# Mutating a nanobody against a pyridoxamine 5'-phosphate oxidase

The target was pyridoxamine 5'-phosphate oxidase from Branchiibius: MAGVTYTATMVDDVETRIRTALTRSAVLWIGAPGGRLHAAWFARASDQDGTCLVISGAGEQELPVLPDPCEVVLRQRDNRTPTGPLAAHVELIGAHDPRWDTCVADLVAAKQGVPSAAQLRRWRTTAKIWAVTPRAPDLLTPAG

The starting nanobody, numbered sequentially like the target, was: EVQLVESGGGLVQAGGSLRLSCVASGIDISNSIMAWYRQPPGNERDWVATITPRRTNYADSVKGRFTVSRDNAKNTLYLQMNSLEPEDTATYYCWDLLSYIWGQGTLVTVSS

Co-folded model of the target and the binder:
Amino acid sequence: MAGVTYTATMVDDVETRIRTALTRSAVLWIGAPGGRLHAAWFARASDQDGTCLVISGAGEQELPVLPDPCEVVLRQRDNRTPTGPLAAHVELIGAHDPRWDTCVADLVAAKQGVPSAAQLRRWRTTAKIWAVTPRAPDLLTPAG
Amino acid sequence: EVQLVESGGGLVQAGGSLRLSCVASGIDISNSIMAWYRQPPGNERDWVATITPRRTNYADSVKGRFTVSRDNAKNTLYLQMNSLEPEDTATYYCWDLLSYIWGQGTLVTVSS
């Protein structure tokens, strides 16, 4: 695959594959570049196409503090073939950010089961919400 | 106290339409984040749609067929369900994010 010449739409095709993988995946793998990747469930951000929301702590899933950028691998639901590793922009969304309630709504919609009132309050006080935006890979030097 | 009361469920033929209502009291829904969930017989409760002050969002299985709206004057949330399929058979619940209150549900049965 390295060195294969694609059409003029090659960057757009990669962006489309990323969006398809996000639509068809329930789990991503994320970590510092060159480091261990951790599996995490995620929600698609309703207000930013191509961004995933990952919640950690507060009894959800355990993740280290994520640097910006991270590496991400996506596994499509229908064929299980991974997409990535991809570089991803990572932003921590704080509980006082105006986006917080919308992010929580997106996470609740994606979560299996409905969180209790106590769990939602715990999210606000102790959880971290990570906005993770994968970017097109370097098509000439795949990271493996 | 917050209460949510769903209505509008019933028996409908496949391909048909229904509109569900969720009347809220004790909260002003105009700036709330609310959702519709459904529970098919013998299954877990599944997310259907969410409405925020700025947008709506839908499960892939209902996108293009279902529409959420609200009438602030009546403090009522609606779920318009079109092109109904037997797989849409479920008890439908409305839910308010901040108050954590559920309605009692309204049953929708779609016959083939």
């Amino acid at each position: 695959m390295a060195g294969v010449t694609y059409t003029a739409t090659m960057v757009d095709d990669v962006e489309t594959r990323i969006r398809t993988a996000l639509t068809r995946s329930a789990v991503l793998w994320i970590g510092a570049p060159g480091g261990r990747l951790h599996a995490a469930w995620f929600a698609r951000a309703s207000d930013q196409d191509g961004t995933c929301l990952v919640i950690s702590g507060a009894g959800e899933q355990e993740l280290p503090v994520l640097p910006d950028p991270c590496e991400v691998v996506l596994r499509q639901r229908d064929n299980r073939t991974p997409t990535g590793p991809l570089a991803a922009h990572v932003e921590l969304i704080g509980a006082h950010d105006p986006r917080w309630d919308t992010c929580v709504a997106d996470l609740v919609a994606a979560k299996q089961g409905v969180p209790s009132a106590a769990q939602l309050r715990r999210w606000r006080t102790t959880a971290k919400i990570w906005a993770v935006t994968p970017r097109a890979p370097d098509l000439l030097t795949p990271a493996g | 106290e917050v209460q949510l009361v769903e209505s509008g469920g019933g028996l409908v033929q496949a391909g048909g339409s229904l509109r569900l209502s969720c009347v809220a009291s004790g909260i002003d829904i105009s700036n709330s984040i609310m959702a519709w969930y459904r529970q098919p017989p013998g299954n877990e409760r599944d997310w259907v749609a969410t409405i925020t002050p700025r947008r709506t969002n839908y499960a892939d299985s209902v996108k293009g067929r279902f529409t959420v709206s609200r009438d602030n004057a009546k403090n009522t949330l609606y779920l318009q369900m079109n092109s109904l399929e037997p797989e849409d058979t479920a008890t439908y619940y409305c839910w308010d994010l901040l108050s954590y209150i559920w309605g009692q549900g309204t049953l929708v049965t779609v016959s083939s």

Every structure here, and every verdict on whether a mutation helped, hurt or preserved binding, was computed rather than measured.

1. The first mutation was L97G, in the binder's CDR3, where leucine grazed target residues D101, V104 and A105. Carrying L97G, the binder was predicted to bind far worse than its parent, the starting design. No reliable bound structure emerged. Glycine removes the side chain and loosens the backbone, so leucine may have been both filling space beside the target helix and steadying the loop.

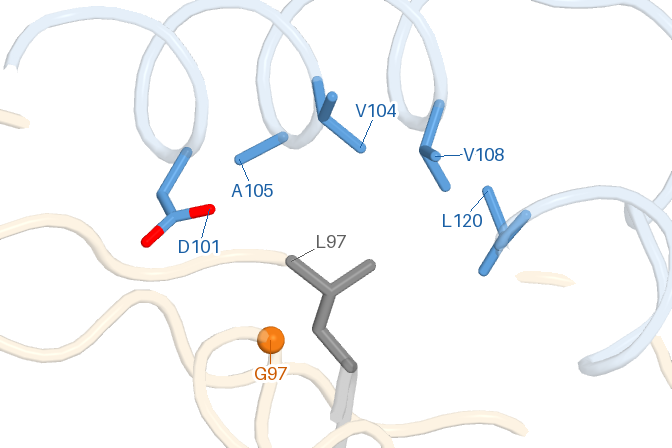
L97G near target D101, V104, A105, V108 and L120, with the old side chain gray, the new one orange and the target's residues blue. Throughout, dashed lines are the polar contacts of just the one model drawn; the description keeps to bonds found in a majority of the models.

2. Y100E changed a CDR3 tyrosine that rested against target A117. In terms of predicted binding, it made the binder far inferior to the parent. The model could not place the variant with confidence. A charged carboxylate is probably a poor substitute for a broad ring next to an alanine methyl group.

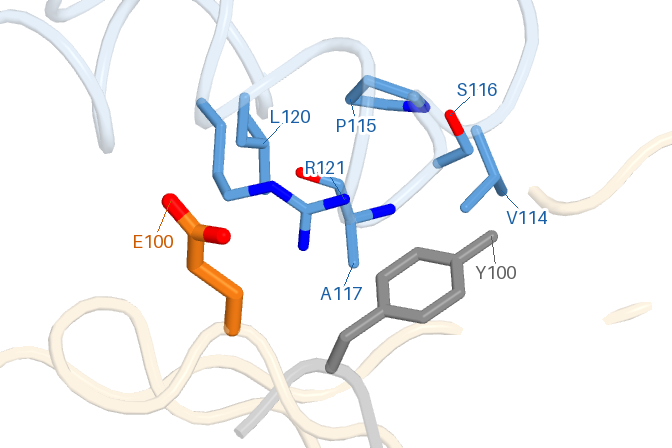
Y100E with target V114, P115, S116, A117, L120 and R121.

3. I33N replaced a CDR1 isoleucine that lay against target D101. Binding-wise, the variant was predicted to be impaired, and its position on the target was uncertain. A polar amide might seem a natural neighbor for aspartate, but this contact may depend more on close packing than on hydrogen bonding.

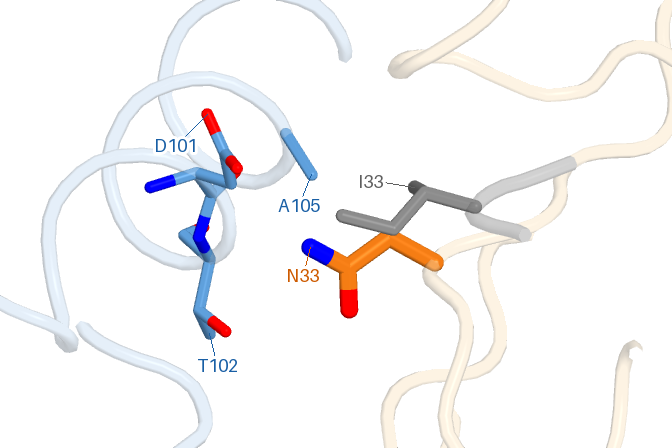
I33N with target D101, T102 and A105.

4. W95I altered a CDR3 tryptophan that packed against target V108 and L120. Following the mutation, the modelled complex showed severely impaired binding, with no dependable geometry. Isoleucine is also hydrophobic, but it presumably lacks the reach to span two target side chains as the indole ring did.

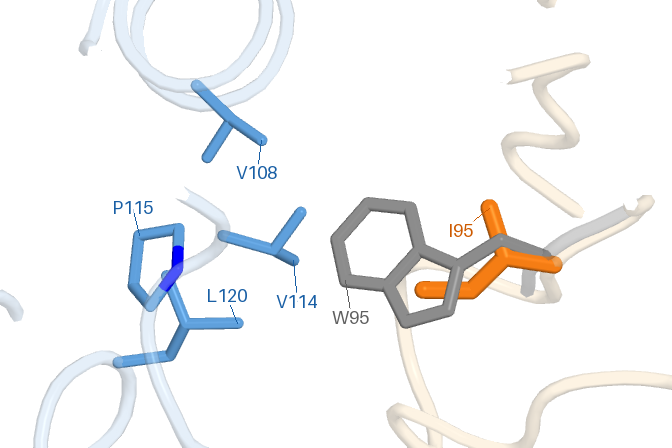
W95I, laid onto the parent's pose, with target V108, V114, P115 and L120.

5. R55L changed a CDR2 arginine that lay along target S46 and D47 and hydrogen-bonded to the S46 backbone. With this mutation, the binder was expected to bind better than the parent. Leucine kept both packing contacts and gave up the hydrogen bond. Arginine had shown no salt bridge to D47, so a less flexible, uncharged side chain may have covered this loop at lower cost. The R55L variant became the parent.

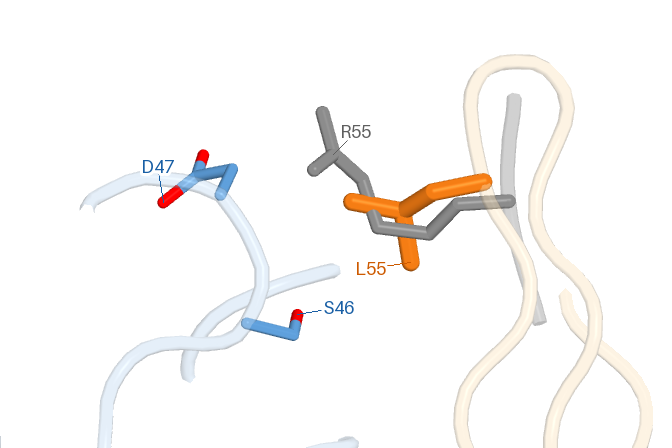
R55L with target S46 and D47.

6. I33V trimmed one carbon from the CDR1 residue touching target D101. For binding, it presumably left the design inferior to the parent. Valine still met D101, and two contacts appeared elsewhere: binder R45 with target V114, and binder T52 with target T102. These gains do not explain the decline, though the shorter side chain may have fitted less snugly.

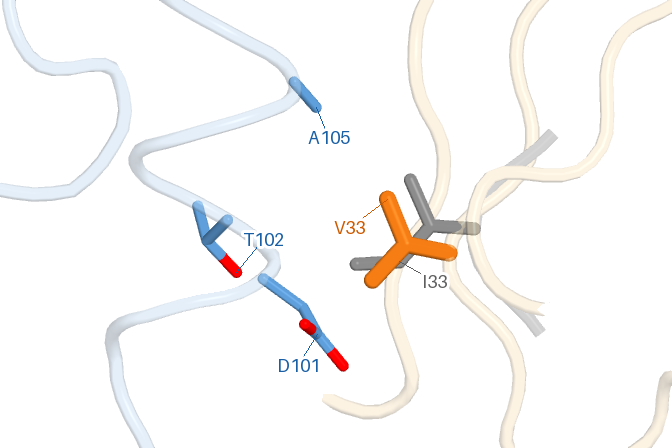
I33V with target D101, T102 and A105.

7. Y100F removed the hydroxyl from the binder's tyrosine, which in this parent contacted target A117 and L120. The variant's computed binding was badly impaired, and no convincing complex was found. Since the ring remained, the hydroxyl itself seemed to matter, although the parent's contacts did not show why.

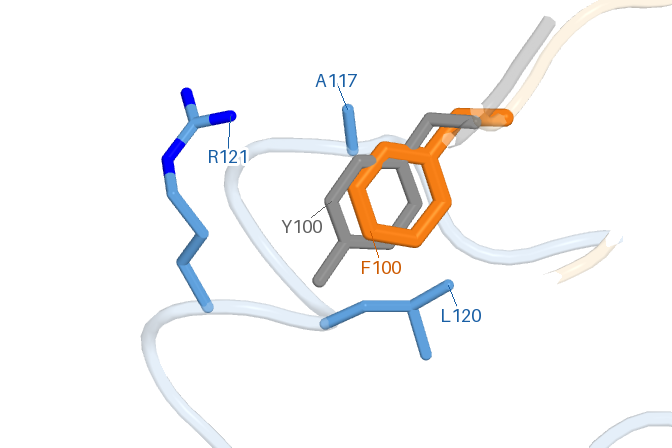
Y100F with target A117, L120 and R121.

8. T50V changed a CDR2 threonine that only brushed target A105. After this swap, the complex showed far weaker predicted binding and no trustworthy arrangement. Valine has nearly the same shape, with a methyl in place of the hydroxyl. So faint a contact hardly accounts for the loss, and the hydroxyl may instead have supported the binder's own structure.

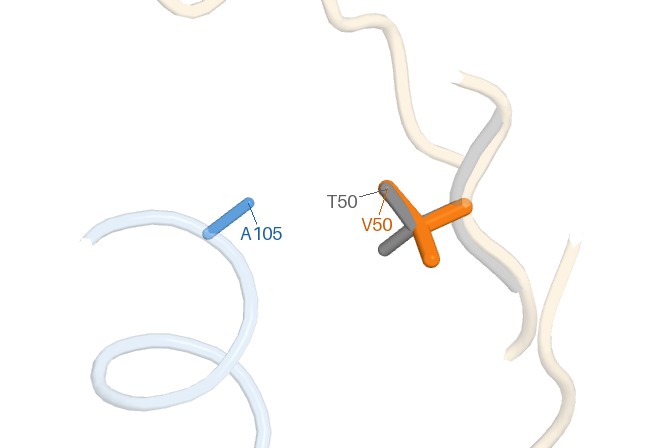
T50V, laid onto the parent's pose, with target A105.

9. Y100L put a branched aliphatic side chain where the binder's ring met target A117 and L120. Carrying it, the binder was predicted to bind much worse than the parent, and its placement was unresolved. Leucine should suit those nonpolar neighbors, which suggested that hydrophobicity alone was not enough here.

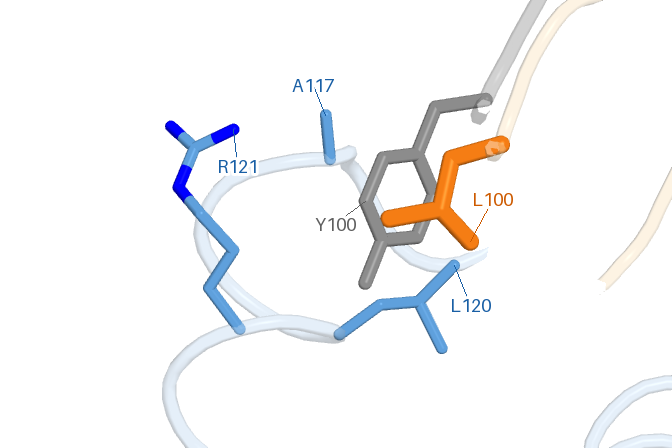
Y100L with target A117, L120 and R121.

10. I33M swapped the CDR1 isoleucine beside target D101 for a longer, unbranched residue. In terms of expected binding, the result was far inferior to the parent. The model settled on no credible complex. Taken with asparagine and valine, this suggested that the site favored isoleucine's particular length and branching.

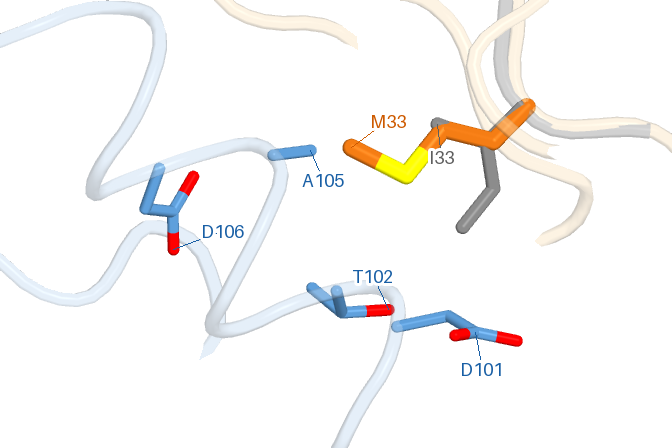
I33M, laid onto the parent's pose, with target D101, T102, A105 and D106.

11. T50L enlarged the CDR2 residue that lightly touched target A105. Binding-wise, the variant was heavily impaired in the prediction, and its docking was uncertain. Crowding could have contributed, but it would not explain the similar result with valine. The simpler inference was that both mutations lost a useful hydroxyl.

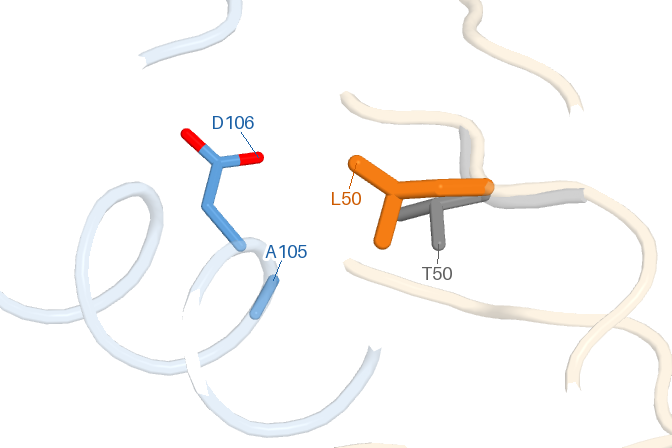
T50L, laid onto the parent's pose, with target A105 and D106.

12. Y100M offered a flexible side chain in place of the binder's tyrosine against target A117 and L120. Following this mutation, modelled binding fell steeply, and no reliable pose was obtained. Charged, aromatic and aliphatic replacements had now all fared poorly, so the position probably needed the ring and hydroxyl together.

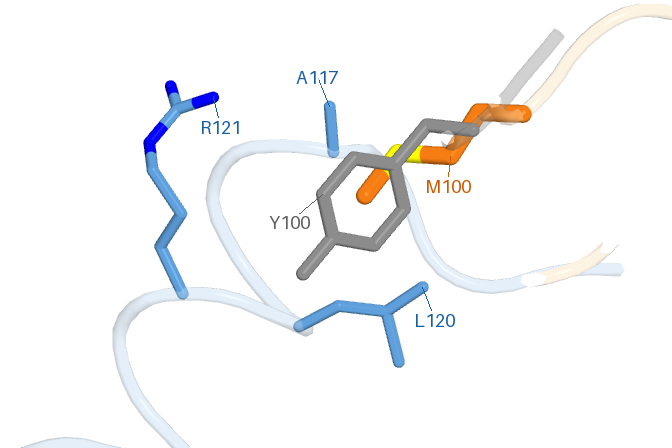
Y100M with target A117, L120 and R121.

13. L97N changed the CDR3 leucine, which in this parent leaned on target D101, to a polar residue of similar size. With asparagine there, the binder was expected to bind far worse than the parent. It could not be confidently positioned. As with glycine, the likely cost was the loss of nonpolar bulk beside the target helix.

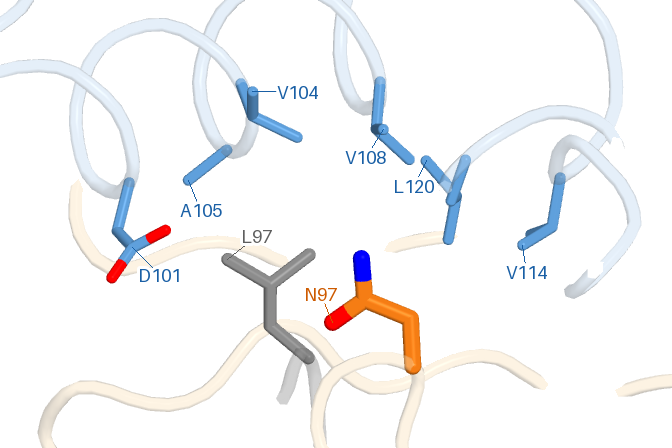
L97N with target D101, V104, A105, V108, V114 and L120.

14. S99G changed a CDR3 serine that had no lasting contact with the target. For binding, it presumably made the design superior to the parent. Glycine made no steady contact either, but nearby residues did: binder W95 gained target V114, while binder L97 left target D101 for A105 and V108. Glycine tolerates backbone angles that serine disfavors, and may have let the loop seat its hydrophobic residues better. R55L/S99G became the parent.

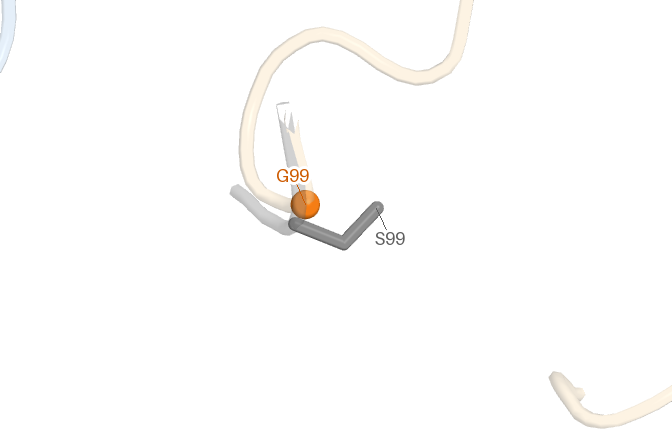
S99G, with no target residue close enough to be drawn.

15. I33V was tried again in the new parent, where the binder's isoleucine still packed against target D101. Binding-wise, the variant was predicted to be greatly impaired. Valine only skimmed target D101 and A105, consistent with its being too short to hold the contact. The mutation was dropped.

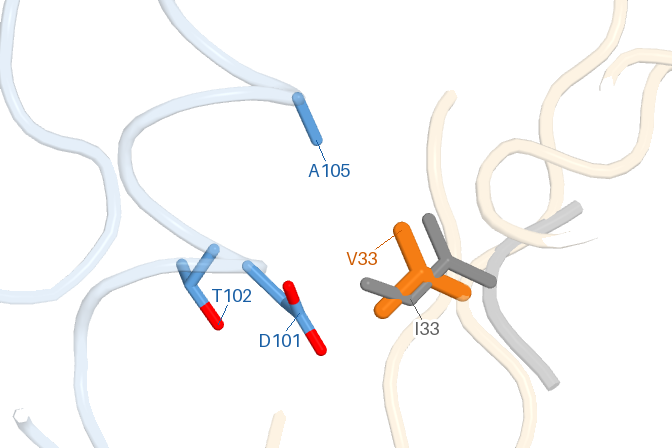
I33V in the R55L/S99G parent, with target D101, T102 and A105.

The best design was R55L/S99G, whose predicted binding was far better than that of the starting nanobody, with moderate confidence in the interface.

Its sequence was: EVQLVESGGGLVQAGGSLRLSCVASGIDISNSIMAWYRQPPGNERDWVATITPRLTNYADSVKGRFTVSRDNAKNTLYLQMNSLEPEDTATYYCWDLLGYIWGQGTLVTVSS

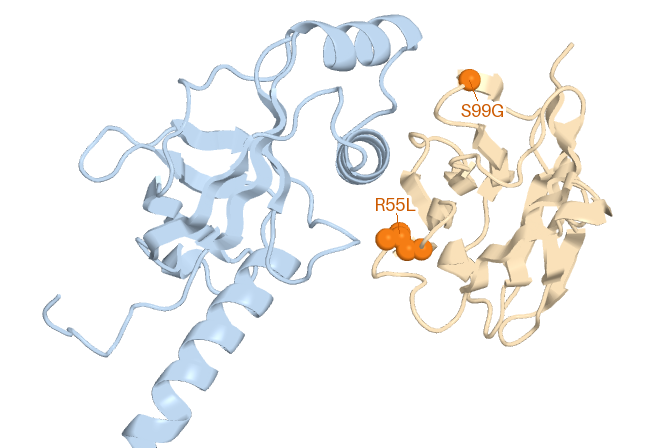
The final complex, with the target pale blue, the binder pale orange and the positions changed from the start shown as orange spheres.

Against this target, the predictions favored a hydrophobic CDR3 covering target A105, V108, V114 and L120. That meant a large aromatic at binder position 95, leucine at 97 and glycine at 99, which seemed to act through the loop's shape. Position 100 called for tyrosine. In the final model, it packed along target P115, S116, A117 and L120 and hydrogen-bonded to the P115 backbone, a possible reason no substitute matched it. Outside CDR3, the predictions favored isoleucine at binder 33 against target D101, threonine at binder 50, and leucine over arginine at binder 55 against target S46 and D47.

Other contacts in the final model were never tested by mutation. Binder Y37 and W102 met target V114, binder W47 met target A109, binder N57 met target S46, and binder L98 met target D101. Binder D60 formed a salt bridge with target R44, while binder K63 placed a possibly unfavorable positive charge near that same arginine.

The predictions argued against shrinking binder W95 or L97, putting asparagine at binder 33 or 97, and making binder 50 hydrophobic. They also gave no reason to consider conservative swaps safe, since I33V, T50V and Y100F all lowered computed binding.